# A nanobody against a LytTR family DNA-binding domain

A phenylalanine sits at the end of one of this protein's strands, directly after a tryptophan and just before a short serine-glycine loop. The protein is a LytTR family DNA-binding domain-containing protein from Fodinibius, possibly just one domain of it, and the binder is a 123-residue nanobody.

Target sequence: MENKQQAEKINGQVEQPYLNRILVKNSDKNIFVDVSEIRWIECSGNYLKLHLPEKSYMIRSSLKNLKSKLNPLQFVRIHRSWMVNINEVKEIEPWFSGDSKVILSDGKTLRMSRNYKDNLEKFTLN

Starting nanobody: QVQLVETGGGLVQAGGSLRLSCAASGSISSVDEMGWFRQAPGKEREFVATIKMSSGSTYYADSVKGRFTISRDNGKNMVYLQMHSLKPEDTAIYYCAALEISKKNGVVFTVYWGQGTQVTVSS

The predicted pose of the binder on its target:
Amino acid sequence: MENKQQAEKINGQVEQPYLNRILVKNSDKNIFVDVSEIRWIECSGNYLKLHLPEKSYMIRSSLKNLKSKLNPLQFVRIHRSWMVNINEVKEIEPWFSGDSKVILSDGKTLRMSRNYKDNLEKFTLN
Amino acid sequence: QVQLVETGGGLVQAGGSLRLSCAASGSISSVDEMGWFRQAPGKEREFVATIKMSSGSTYYADSVKGRFTISRDNGKNMVYLQMHSLKPEDTAIYYCAALEISKKNGVVFTVYWGQGTQVTVSS
């Protein structure tokens, strides 16, 4: 009996429970997007916008569904409407309503809702 | 573009009251939230209170809840912070701030700051 958390072995790759690439399907073409290149992910209706440095892609999914397939030490939900690649976070500072301002490496800012602040505790060493 | 001017700061005895005013001018119809922040000497700036311009909903830092009230004058460009039961720990420069959220990409934030007004609470 195999554990559901054990990744399927595909083409000799090491077993991993998380996606390394996302297949983006649209009316014109299908492309693989490298998860490590995604800076942050935005929810808009029934779609997610995957933000990369110079481009973005849309997929039909929810943040809850995608979060379950991404490494939680790499992607963190910080708002009901977006999650961020923690490797892209440069600075976090106090904000309106007890929220936080999350500043990405390229200067892009995202709001972190106070209800999601606990999601960053796993990166704290004391 | 939004311009903010604070007034109402001053010296007050502990236990006293003070009302701060923030006059907003410019494109205030695009402002999503307004609020107050404060910075004490040697400390980082901290959030005090927020009001959402569309709903009138308010939120307060725990340290001021029950003592401070933020409000907006309907039909005028004024936001107020009524402060009661003031403590020496409330001594700081108080800044009015306005947050404009652009719906382009859902993530462009612009913050406008006032120049600040000093509040000093003597023991």

That phenylalanine is the target's F96. Numbering runs sequentially along each chain, with no antibody scheme. Every structure and every shift in binding described here is computed, and none has been checked by experiment. Each design makes one substitution in the running best, beginning with a nanobody that cannot be placed on the target with confidence.

## CDR3 and the target's R111

The thing to know about G106P is that it greatly strengthens the predicted interaction with the target. With glycine at this CDR3 position there is no reliable pose. With proline there is one, and the backbone of residue 106 hydrogen-bonds to the target's R111. Glycine is the most flexible residue and proline the most constrained, so the ring probably holds the loop in a shape that offers its carbonyl to the arginine. This becomes the running best.

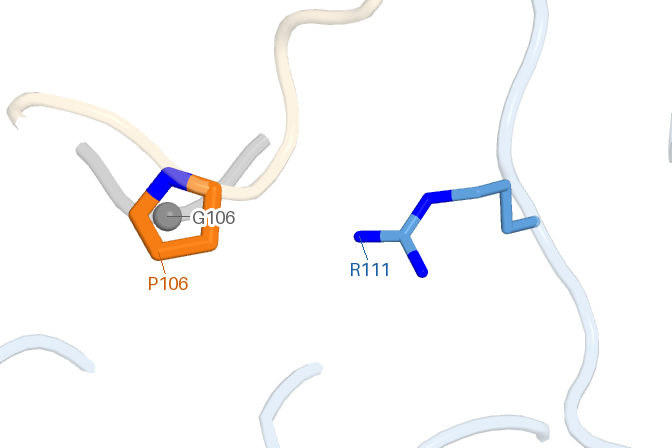
G106P beside the target's R111, with the old binder laid onto the new pose, the old side chain in gray, the new one in orange and target residues in blue. Only one of the repeated predictions is pictured each time, with dashes for its possible hydrogen bonds; the discussion ignores those that don't recur across predictions.

If the binder is edited by I101L, it is expected to bind less strongly. Either side chain at this CDR3 position rests against the target's R111, and the variant even adds contacts from the binder's V107 to the target's E42 and from its F109 to the target's T109. The contacts do not explain the loss, though isoleucine's branch near the backbone may help steady the loop. I101 stays.

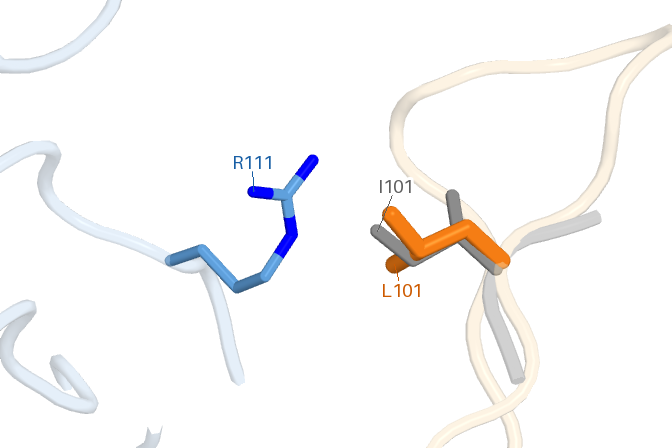
A close view of I101L with the target's R111.

## CDR2 and CDR3 around F96, S97 and W82

As far as predicted binding goes, T50K is severely detrimental. The binder's T50, in CDR2, lies against the target's F96 and hydrogen-bonds to the backbone of S97. With lysine there, no dependable pose remains. I infer that a long, charged side chain cannot fit where a short hydroxyl-bearing one reaches the target's main chain, and the substitution is dropped.

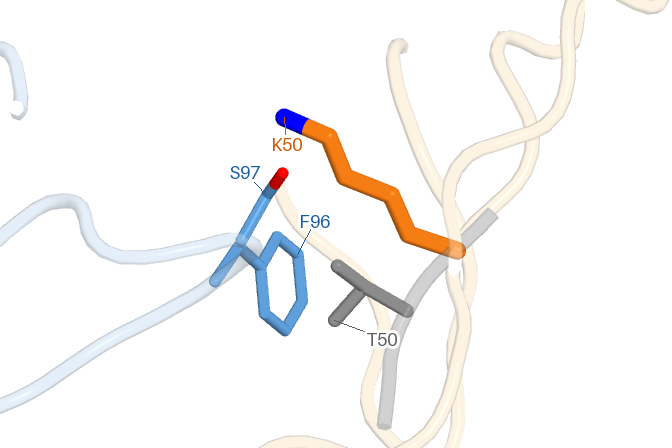
T50K shown with the target's F96 and S97.

According to the prediction, P106S makes the binder worse at holding the target. The backbone hydrogen bond to the target's R111 disappears, and serine only grazes the target's W82. Serine has the same carbonyl as proline, which suggests that the ring's contribution is to position it, something neither serine nor glycine does as well. Proline is kept.

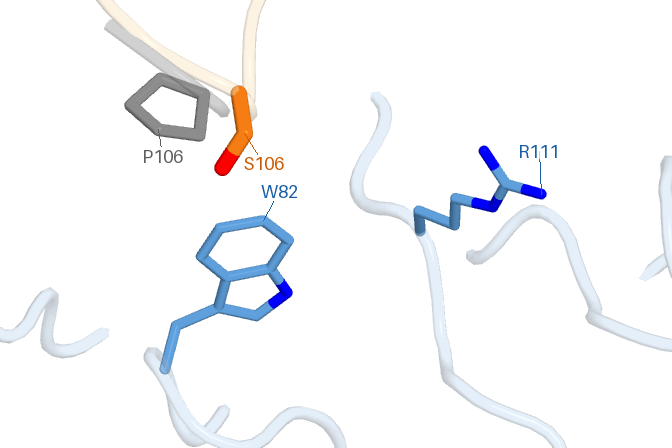
P106S shown with the target's W82 and R111.

Next comes K52Q, and the result is predicted to bind about as tightly as the running best. In CDR2, lysine just brushes the target's S97, whereas glutamine hydrogen-bonds to it. The binder's E33 also settles against S97, and its F109 against the target's T109. These additions bring no clear benefit, perhaps because a hydrogen bond here merely replaces one to water. K52 remains.

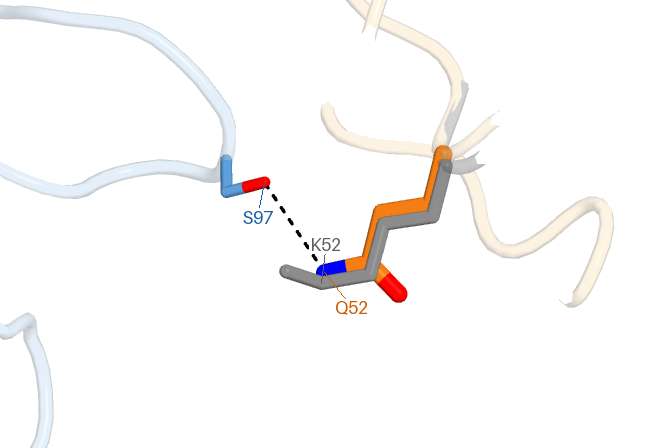
A close view of K52Q with the target's S97.

Between the running best and the T50S variant, the better predicted binder is the variant. Serine preserves both the contact with the target's F96 and the hydrogen bond to the S97 backbone. Elsewhere, the binder's framework F47 meets the target's W95 and its F109 meets T109, while its V111 leaves F96. Shedding a methyl group may let the surfaces settle together more comfortably, a reading that also fits the result with lysine. T50S is carried forward.

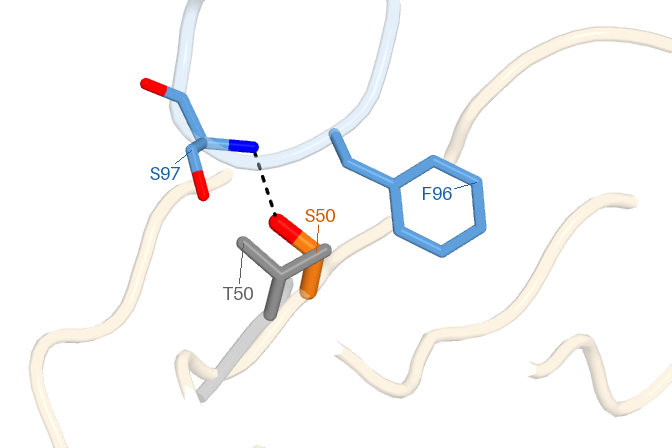
T50S shown with the target's F96 and S97.

## CDR1 and the S97 loop

The thing to know about E33L is that it weakens the modelled interaction. The binder's E33, in CDR1, leans on the target's F96 and hydrogen-bonds to both the backbone and side chain of S97, although it sits near the like-charged D99 of the target. Leucine removes that repulsion, but it cannot form hydrogen bonds and only skims F96 and S97.

The rest of the interface shifts too. The binder's F47 trades the target's P94 for S97, its S50 gains a hydrogen bond to S97, its L99 reaches W95, and its E44 moves away from the target's E91 and E93. Apparently these changes do not make up for the lost polar grip, and the substitution is dropped.

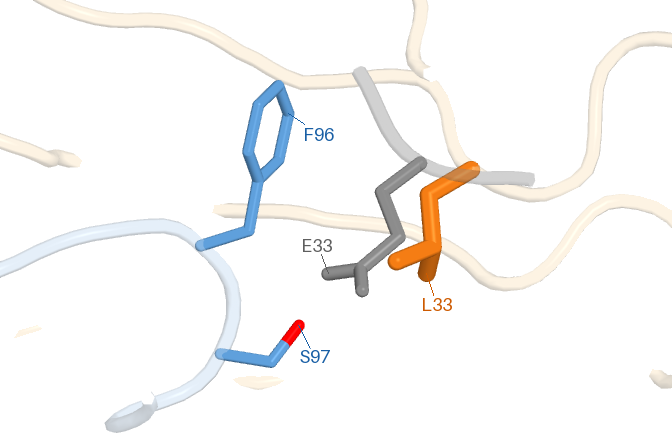
E33L shown with the target's F96 and S97.

If the binder instead takes E33D, it is predicted to bind more strongly. Aspartate keeps the contact with the target's F96 and a hydrogen bond to S97, giving up the backbone bond, and it is no longer close to the target's D99. The binder's K52 now hydrogen-bonds to S97 as well. The shorter acid seems to ease the repulsion while retaining the polar contact that leucine lacks. This is the new running best.

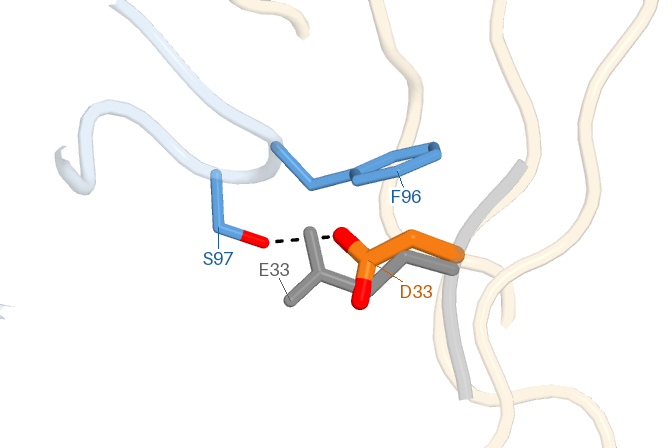
E33D shown with the target's F96 and S97.

## Along CDR3 and back to CDR2

For predicted binding, K104Y is essentially neutral. Neither lysine nor tyrosine at this CDR3 position makes a lasting contact with the target, so exchanging a charge for an aromatic ring presumably has little to act on. The lysine stays.

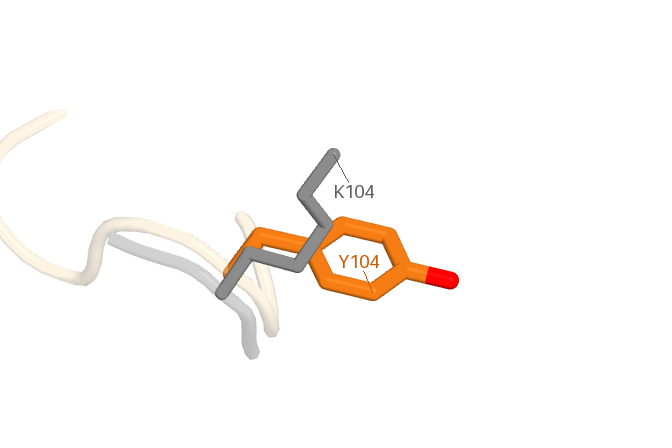
A close view of K104Y, with no target residue near enough to be drawn.

By the prediction, A98G leaves the binder no better or worse at holding the target. Alanine and glycine, at the base of CDR3, each make only a glancing contact with the target's F96. The methyl group appears to contribute little, and the running best is unchanged.

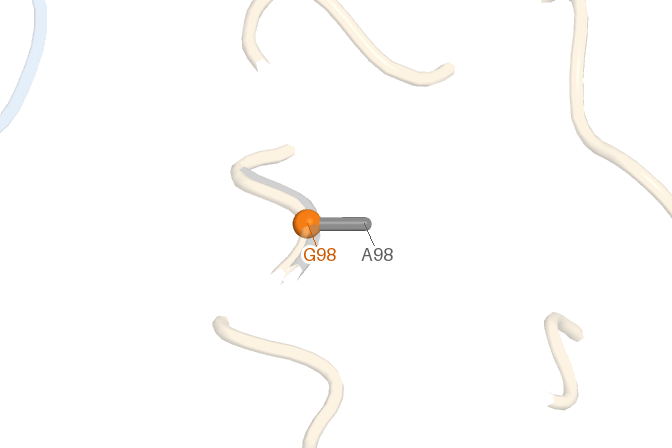
A close view of A98G, with no target residue close enough to appear.

With K52S, the computed binding is about as tight as that of the running best. Serine loses the lysine's hydrogen bond to the target's S97 and makes no persistent contact of its own, while the binder's V111 returns to F96. Together with the glutamine result, this suggests that a hydrogen bond from position 52 is dispensable. K52 is retained.

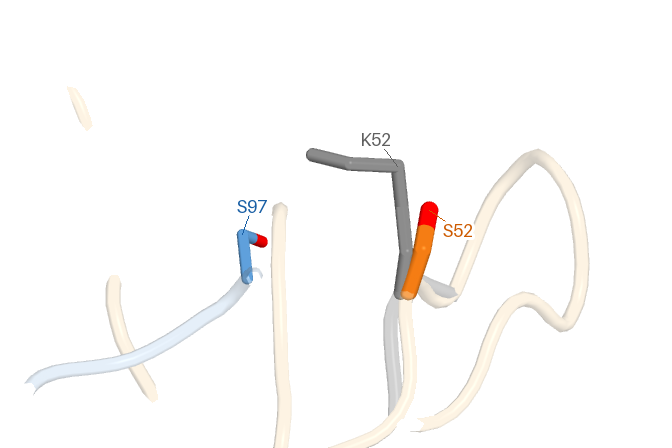
K52S shown with the target's S97.

## The aromatic pair W95 and F96

Of the running best and the G35P variant, the better predicted binder is the running best, by a wide margin. The binder's G35, at the end of CDR1, only lightly touches the target's F96, yet with proline the complex can no longer be modelled with confidence. This position lies in a strand of the nanobody fold, where proline would remove a backbone hydrogen-bond donor and could also crowd F96. Either effect might account for the result, and glycine stays.

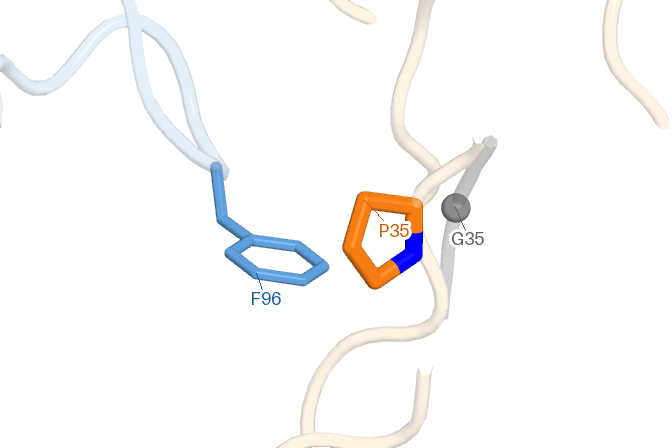
G35P near the target's F96, with the variant laid onto the earlier design's pose.

What matters about F109L is that it sharply weakens the predicted interaction. The binder's F109, in CDR3, lies against the target's W95, T109 and R111, whereas leucine makes only faint contact with W95 and R111. The binder's I101 also loses its contact with R111, and P106 loses its backbone hydrogen bond. The broad, flat ring probably braces this whole stretch of CDR3 against the target, which a smaller aliphatic side chain cannot do. F109 is kept.

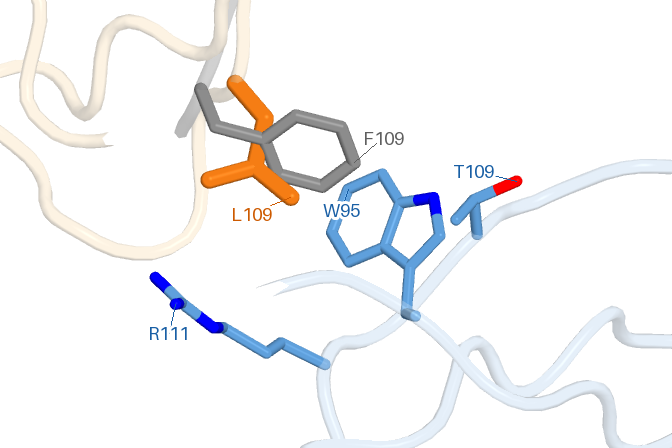
F109L shown with the target's W95, T109 and R111.

## Around E42 and R114

If the binder is edited by N105H, it is expected to bind about as strongly as before. Asparagine at this CDR3 position just grazes the target's E42, and histidine has no stable contact at all. So marginal a touch seems to cost little when lost, and the substitution is not adopted.

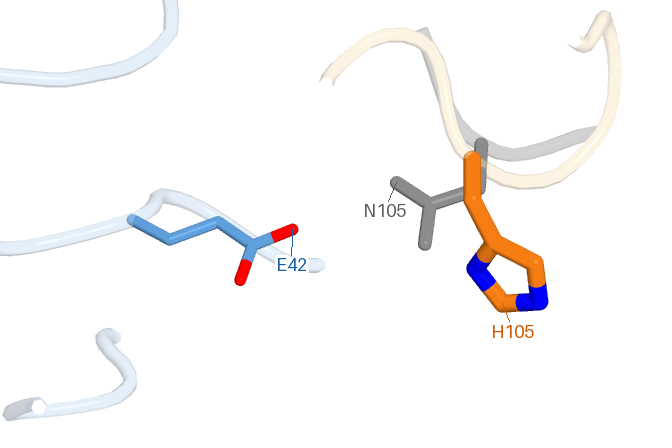
A close view of N105H with the target's E42.

As far as modelled binding goes, Y59H is neutral. The binder's Y59, in CDR2, rests on the target's S97, G98 and R114. Histidine still covers S97 and G98, and it meets R114 through a hydrogen bond instead. One kind of contact plausibly substitutes for the other, and tyrosine remains.

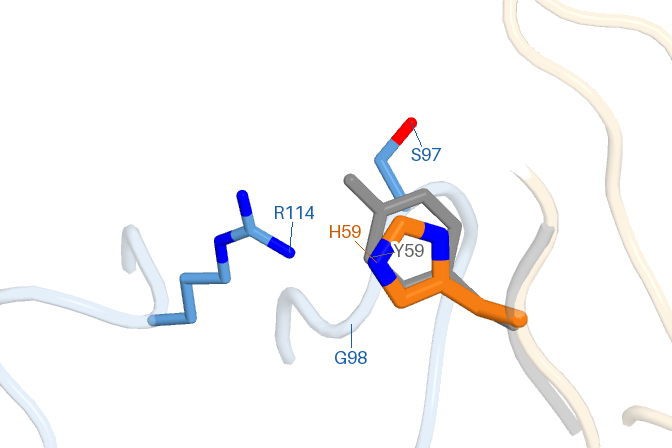
Y59H shown with the target's S97, G98 and R114.

## The resulting complex

The best design overall is E33D/T50S/G106P. It is predicted to bind far better than the starting nanobody, and its interface is modelled with confidence.

Final nanobody: QVQLVETGGGLVQAGGSLRLSCAASGSISSVDDMGWFRQAPGKEREFVASIKMSSGSTYYADSVKGRFTISRDNGKNMVYLQMHSLKPEDTAIYYCAALEISKKNPVVFTVYWGQGTQVTVSS

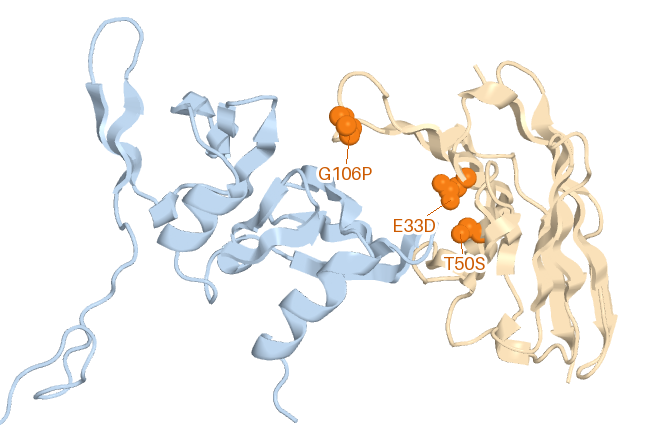
The whole final complex, with the target in pale blue, the binder in pale orange and the side chains that differ from the start as orange spheres.

## What this target wants

The predictions favor a hydrophobic surface around the target's W95 and F96, supplied by the binder's F37, F47, A97, L99, F109 and V111, with V107 against the target's W40 and W82. Of these, only position 109 is probed, and it prefers the aromatic ring to leucine. At the target's R111, they favor isoleucine at binder position 101 and a backbone held in place by proline at 106.

Beside the target's F96 and S97, the preference is for short polar side chains: serine at binder position 50 and aspartate at 33. Positions 52, 59, 98, 104 and 105 tolerate the substitutions tried, with no predicted gain even where a hydrogen bond is added. The predictions argue most strongly against lysine at 50, proline at 35 and leucine at 109, and they also disfavor leucine at 33 or 101 and a flexible residue at 106.